Interviewer: The target is an Hpt domain protein from Bythopirellula: MKSTYEASSVKQQHRTDMPDYDLNAALERLGGSRELLRDMIGFYLEDYTILLDRIEDAAEAGDPISLARSAHSLKGLASNFDATEVIEASDATTLAARKSVGLMPEKEIAALSHAASELAEHLQAELDDGEISE

The starting minibinder is: NPIINRMIREAAADFQREVLAVMAEMRRVRQLLRETGEARFRDRALDLEDEFHRLVQSYYARVAELAELRARLQ

In silico complex, binder last:
């Protein structure tokens, strides 16, 4: 059951009944290859922190072009898993970066960072469960 | 339709080889960037990121095309 803690944690029961992502659909798009799905998850786990670091650097530099590019790249990674919350936060960050010249969209960046980190926790748990290890 | 299903599996295998090669090169280039700090490795990593996304999009388009063909043939 439930996240009784929705205000402070995007915690689901690690079950597929209400996930922010869809590994079954991802597996189907990958031709049923659990090995390839595992490799794609591993790549997300390696790459998302790099993209978040680039997002932070772009915000500190006041560089909306780099910010939007990095948010778009993170959206591309998350789309492989239909990770709706990361996709939406990436879109919000990209849009806000393109509209603002003087102020970086700190709320949108924080939401994206949180969503990307939550996805990483769930994907790591999926690898640890072993259901896609074969 | 077993022929189209085989074509999808073969496309997935080709995609796997190509995308794993891009991932391996990106890991290598990122290590070089960490070790040297040189902009050419940052630029190369950005190019590989674009290549990764193009490979994924091309593969998904191919699978969608084959799935549509399968539906037409029942």
């Amino acid at each position: 059951m439930k996240s009784t803690y929705e205000a402070s944690s995007v915690k689901q029961q690690h079950r597929t009944d209400m996930p922010d992502y869809d590994l079954n659909a991802a597996l189907e798009r990958l031709g049923g290859s659990r090995e390839l799905l595992r490799d794609m998850i591993g790549f997300y786990l390696e790459d998302y922190t790099i993209l978040l670091d680039r997002i932070e650097d772009a915000a500190e530099a006041g560089d909306p072009i780099s910010l939007a590019r990095s948010a778009h790249s993170l959206k591309g990674l998350a789309s492989n898993f239909d990770a709706t919350e990361v996709i939406e936060a990436s879109d919000a960050t990209t849009l806000a970066a393109r509209k603002s010249v003087g102020l970086m969209p700190e709320k949108e960046i924080a939401a994206l960072s949180h969503a990307a980190s939550e996805l990483a926790e769930h994907l790591q748990a999926e690898l640890d469960d072993g259901e896609i290890s074969e | 339709n077993p022929i189209i299903n085989r074509m999808i599996r073969e496309a997935a295998a080709d995609f796997q080889r190509e995308v794993l090669a891009v991932m391996a090169e990106m890991r290598r280039v990122r290590q070089l960037l960490r070790e040297t700090g040189e902009a050419r490795f940052r630029d190369r990593a950005l190019d590989l990121e674009d290549e990764f996304h193009r490979l994924v999009q091309s593969y998904y388009a191919r699978v969608a095309e084959l799935a549509e063909l399968r539906a037409r043939l029942q």

Designer: All structures and outcomes here are computed predictions, not measurements.

Interviewer: What does Glu49→Arg do in the binder?

Designer: Predicted binding is much weaker, so the parent stays. Glu49, on helix 2, forms a salt bridge with target Arg54 and a hydrogen bond with target Ser73. The mutant cannot be placed reliably, plausibly because arginine turns the attraction to Arg54 into repulsion.

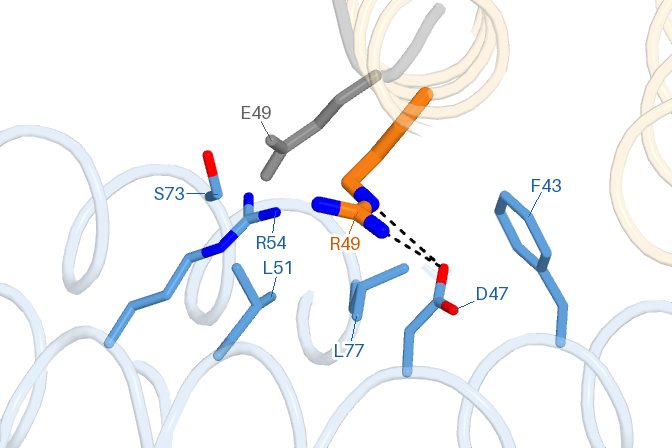
Glu49→Arg (old side chain gray, new orange) with target Asp47, Arg54 and Ser73 in blue. The close-ups each come from a single predicted structure, whose polar contacts are dashed; the text goes by what most predictions agree on, which may be fewer bonds.

Interviewer: What about Phe52→Gln + Ala67→Ile?

Designer: Predicted binding is stronger, and this becomes the parent. Phe52 rests against target Met40, Phe43 and Leu77, while glutamine only grazes the last two. Position 67 makes no lasting contact either way. Removing the ring may let helix 1 settle differently, since binder Val19 now reaches target Phe43, but neither substitution can be credited alone.

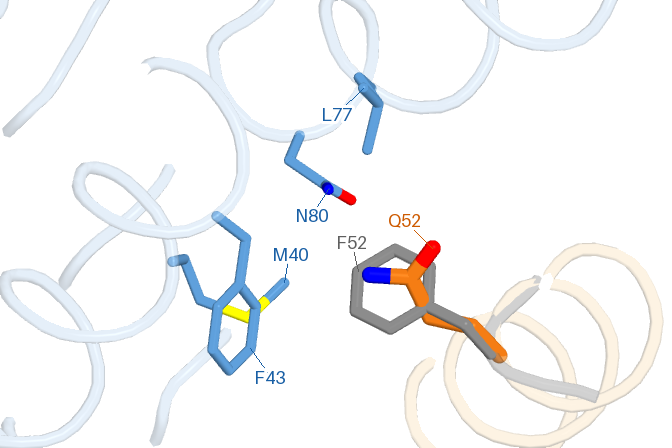
Phe52→Gln with target Met40, Phe43 and Leu77.

Interviewer: And Phe15→Ile?

Designer: Much weaker predicted binding means Phe15 stays. Its ring, on helix 1, lies against target Leu36 and Met40. Isoleucine holds neither, the binder shifts, and its Tyr59 leaves target Arg29. A shorter, branched side chain probably cannot reach this patch.

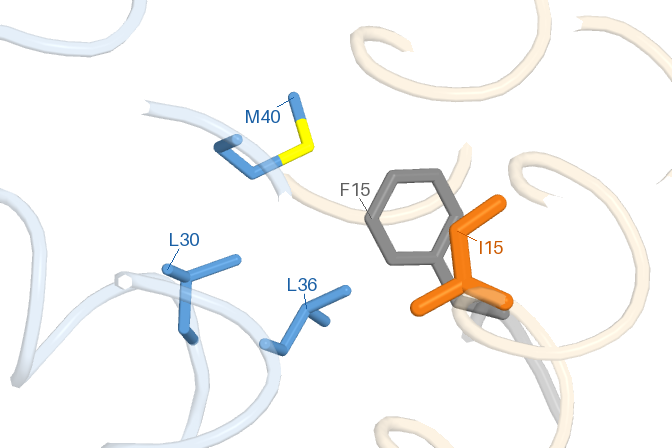
Phe15→Ile with target Leu30, Leu36 and Met40.

Interviewer: How does Ala12→Arg + Gln16→Arg fare?

Designer: It strengthens predicted binding, and both substitutions carry forward. Where Ala12 only brushes the target, Arg12 leans on its Ser33 and Leu36. Arg16 keeps the contact with target Leu36 and replaces a hydrogen bond to target Asp39 with salt bridges to both Glu35 and Asp39. A long, positive side chain appears well suited to this acidic edge.

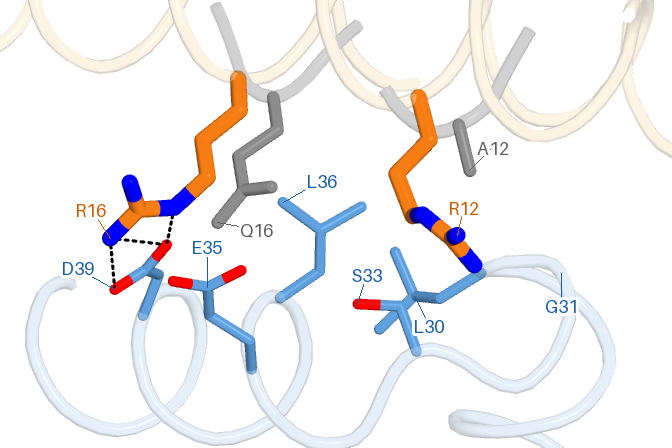
Ala12→Arg + Gln16→Arg with target Ser33, Glu35, Leu36 and Asp39.

Interviewer: What happens with Phe15→Leu + Arg30→Lys?

Designer: Predicted binding is far weaker, with no dependable placement. In the parent, Phe15 covers target Leu36, while Arg30 pairs with target Asp47 and touches target Ile50. The substitutions preserve hydrophobicity and charge, so shape or reach may matter at either position.

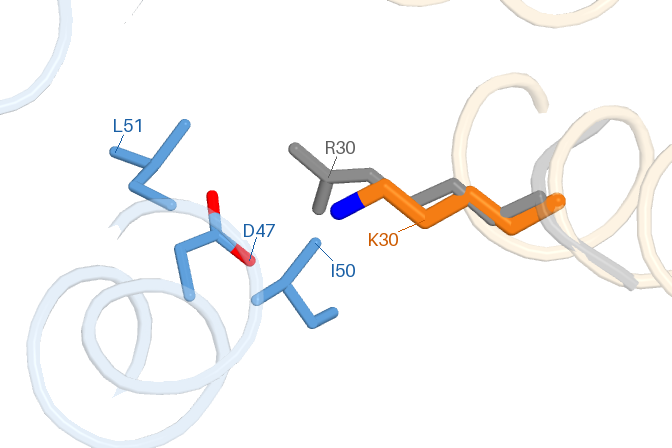
Arg30→Lys, overlaid on the parent's pose, with target Asp47, Ile50 and Leu51.

Interviewer: And Gln52→Asp + Val56→Ile?

Designer: This mutant is predicted to bind much more weakly, and it docks differently. Asp52 pairs with target Arg54, whereas Gln52 skims target Phe43 and Leu77. Position 56 trades packing against target Met40 for glancing contact with target Leu51 and Ser73. The new salt bridge apparently cannot compensate for the rearrangement.

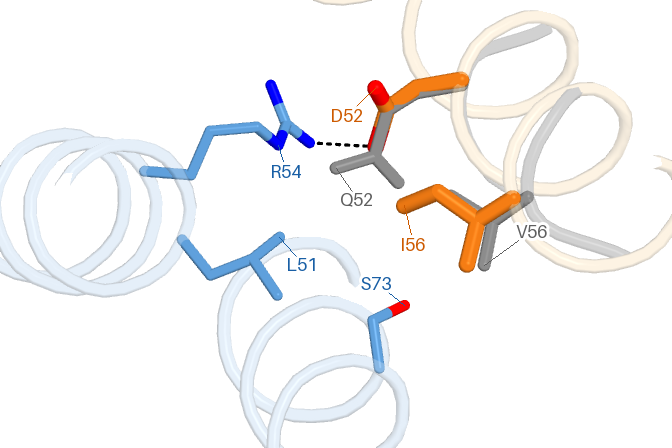
Gln52→Asp + Val56→Ile, with the parent overlaid on the mutant's pose, beside target Leu51, Arg54 and Ser73.

Interviewer: What does Arg12→Leu + Tyr59→Phe give?

Designer: Weaker predicted binding. Both new side chains still meet target Leu36, but Leu12 loses target Ser33. Phe59, lacking the hydroxyl, loses the hydrogen bond to the backbone of target Leu30, along with the packing there. Either substitution could be responsible.

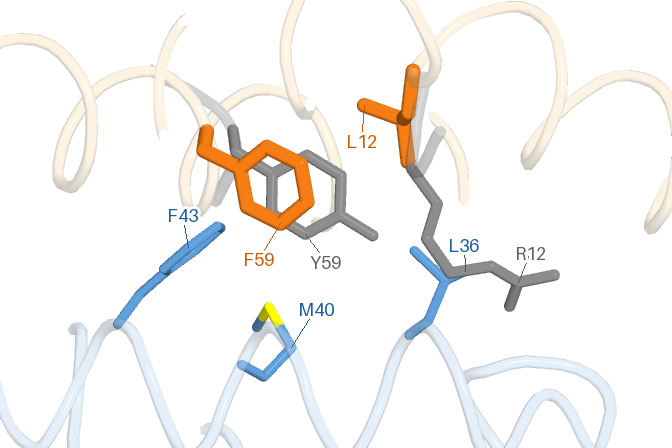
Arg12→Leu + Tyr59→Phe, with the parent overlaid on the mutant's pose, beside target Leu36, Met40 and Phe43.

Interviewer: How about Arg16→Leu + Met23→Phe?

Designer: Predicted binding weakens sharply, and no reliable complex emerges. Leucine cannot make Arg16's salt bridges to target Glu35 and Asp39. A rigid ring may also fit against target Phe43 less easily than flexible Met23, though the effects cannot be separated.

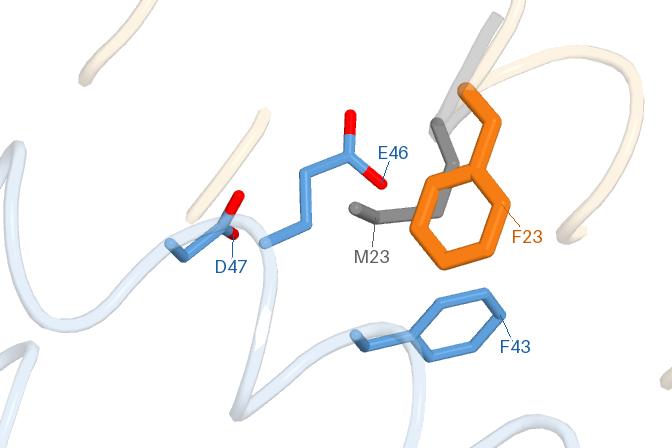
Met23→Phe, overlaid on the parent's pose, with target Phe43, Glu46 and Asp47.

Interviewer: And Arg16→Gln alone?

Designer: The reversion makes predicted binding much weaker. Glutamine still touches target Leu36 and hydrogen-bonds to target Asp39, but the salt bridges disappear, and binder Val19 and Leu20 leave target Phe43. This isolates Arg16 as valuable in this parent, probably through its charge and reach.

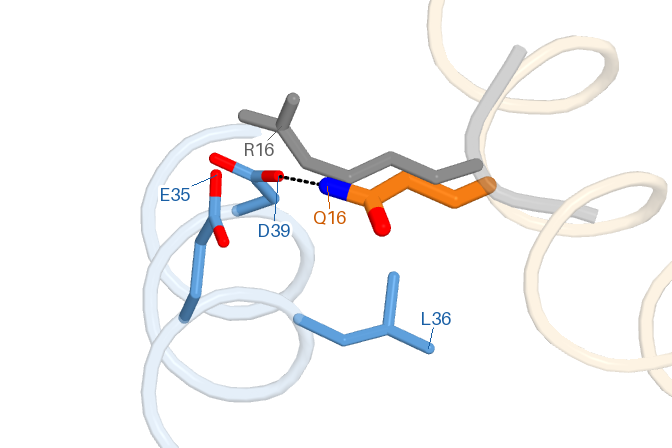
Arg16→Gln with target Glu35, Leu36 and Asp39.

Interviewer: What about Phe15→Met + Arg16→Leu?

Designer: Binding is predicted to be far weaker, and the binder's position is uncertain. Both original residues contact target Leu36, and both replacements are hydrophobic, but neither can pair with the neighbouring acids. Given the reversion, losing Arg16 may be explanation enough.

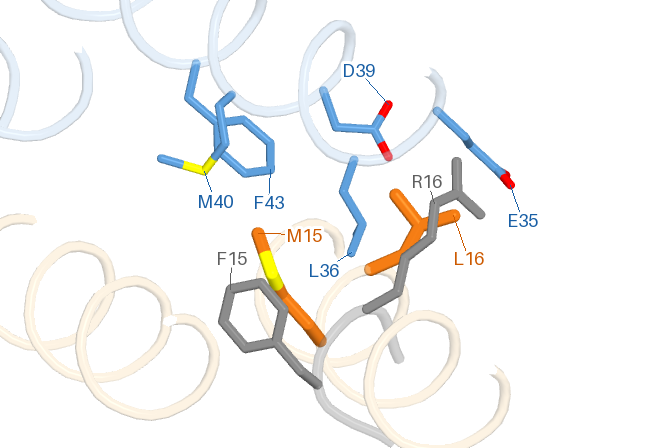
Phe15→Met + Arg16→Leu with target Glu35, Leu36, Asp39 and Met40.

Interviewer: How does Leu20→Asp + Glu49→Phe do?

Designer: Its predicted binding is much weaker, without a trustworthy pose. Aspartate puts a charge where Leu20 meets the ring of target Phe43, while phenylalanine removes Glu49's polar links to target Arg54 and Ser73. Both look like chemical mismatches.

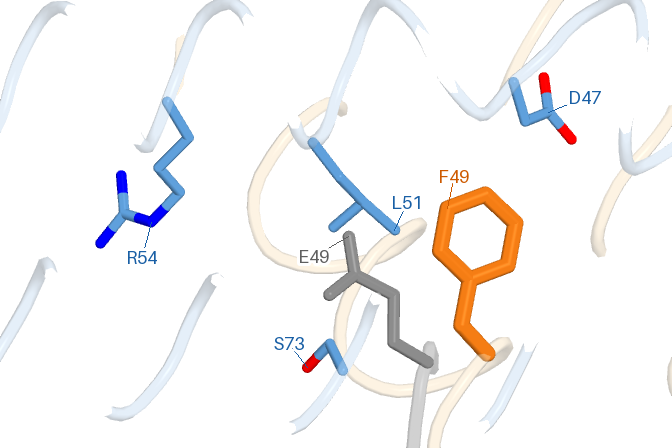
Glu49→Phe with target Asp47, Leu51, Arg54 and Ser73.

Interviewer: And Arg12→Leu + Leu46→Ile?

Designer: Predicted binding comes out far weaker. Position 12 moves from target Ser33 and Leu36 to target Leu30, and position 46 from target Arg69 to Arg54. Binder Val19, Leu20 and Val56 also lose their packing, suggesting that changes at the ends of the interface can disturb its middle.

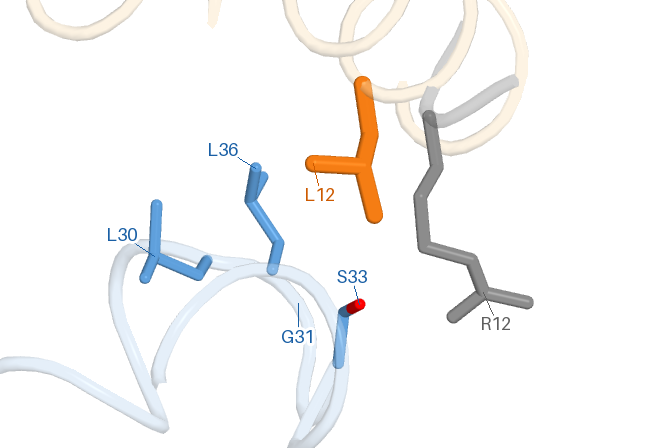
Arg12→Leu with target Leu30, Ser33 and Leu36.

Interviewer: What does Arg30→Glu do?

Designer: It greatly weakens predicted binding and leaves the docking unresolved. Arg30 sits near the like charge of target Arg54, but it pairs with target Asp47 and lies against target Ile50. Glutamate would face that aspartate, and the repulsion probably outweighs any relief near Arg54.

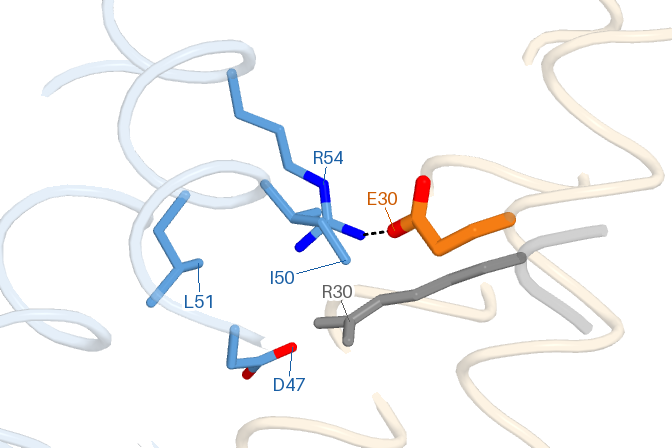
Arg30→Glu with target Asp47, Ile50 and Arg54.

Interviewer: What about Met23→Arg?

Designer: Predicted binding is stronger, making this the new parent. Arginine keeps methionine's contact with target Phe43 and adds salt bridges to target Glu46 and Asp47. Its hydrocarbon stem seems to serve the ring while its charged tip serves the acids.

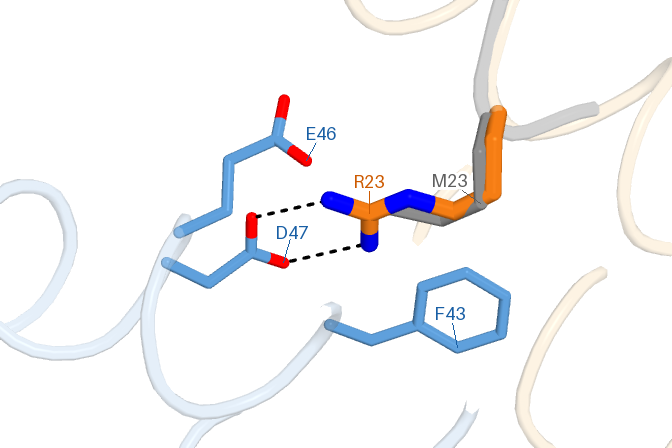
Met23→Arg with target Phe43, Glu46 and Asp47.

Interviewer: And Phe15→Met + Tyr59→Asp?

Designer: Predicted binding is about unchanged, so the parent stays. Met15 touches target Leu30 instead of Leu36. Asp59 gives up tyrosine's packing against both leucines and its backbone hydrogen bond. Binder Arg12 picks up target Gly31 as binder Val63 loses it, but the contacts don't explain why the losses cost so little.

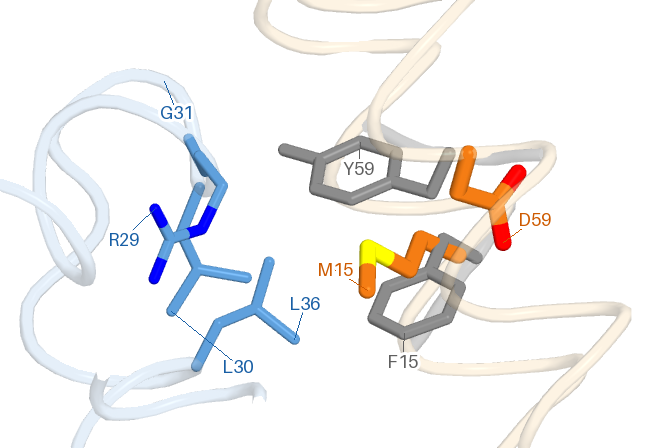
Phe15→Met + Tyr59→Asp with target Leu30, Gly31 and Leu36.

Interviewer: How does Arg23→Phe + Tyr59→Met fare?

Designer: It has much weaker predicted binding. Both positions keep their packing, but the salt bridges to target Glu46 and Asp47 go, as does the hydrogen bond to target Leu30. Binder Tyr60 also loses target Asn80, and the binder's own Asp47 loses target Arg69. Since position 59 tolerates change in the previous mutant, Phe23 is the likelier cause, though it is not isolated.

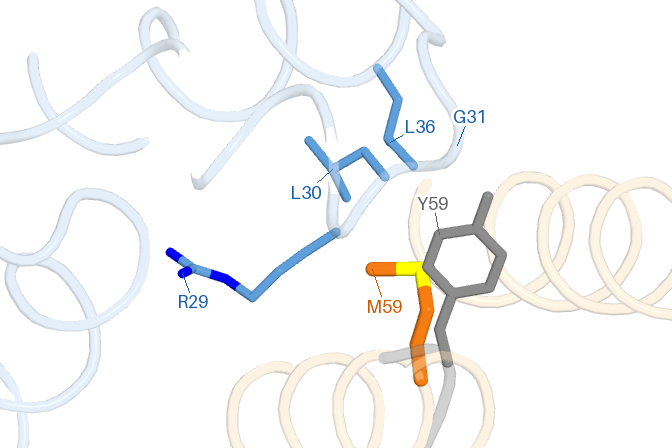
Tyr59→Met with target Arg29, Leu30, Gly31 and Leu36.

Interviewer: Which design is best overall?

Designer: The one carrying Ala12→Arg + Gln16→Arg + Met23→Arg + Phe52→Gln + Ala67→Ile. Its predicted binding is much stronger than the starting design's, and its interface is modelled with confidence. Its sequence is: NPIINRMIREARADFRREVLAVRAEMRRVRQLLRETGEARFRDRALDLEDEQHRLVQSYYARVAELIELRARLQ

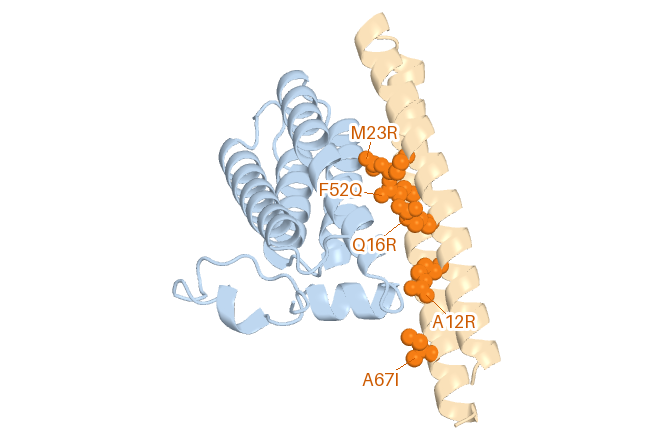
The final complex, with the target pale blue, the binder pale orange and side chains that differ from the start as orange spheres.

Interviewer: What does this target want from a binder?

Designer: The predictions favor long, positive side chains along helix 1: Arg16 facing target Glu35 and Asp39, and Arg23, Arg27 and Arg30 facing the target's Glu46 and Asp47 patch. Single substitutions support the choices at 16, 23 and 30. Beside these they favor hydrophobic packing, with Phe15 on target Leu36, Val19 and Leu20 on target Phe43, and Val56 on target Met40. Position 52 needs no ring.

On helix 2, the favored design offers acids: Glu49 to target Arg54, and binder Asp47 and Asp50 to target Arg69. Its Tyr59 and Tyr60 add packing and hydrogen bonds, although Tyr59 is replaceable in at least one combination.

The predictions argue against reversing the charge at 30 or 49, neutralizing 16, or putting isoleucine at 15. Less directly, paired substitutions warn against phenylalanine at 23 and aspartate at 20 or 52.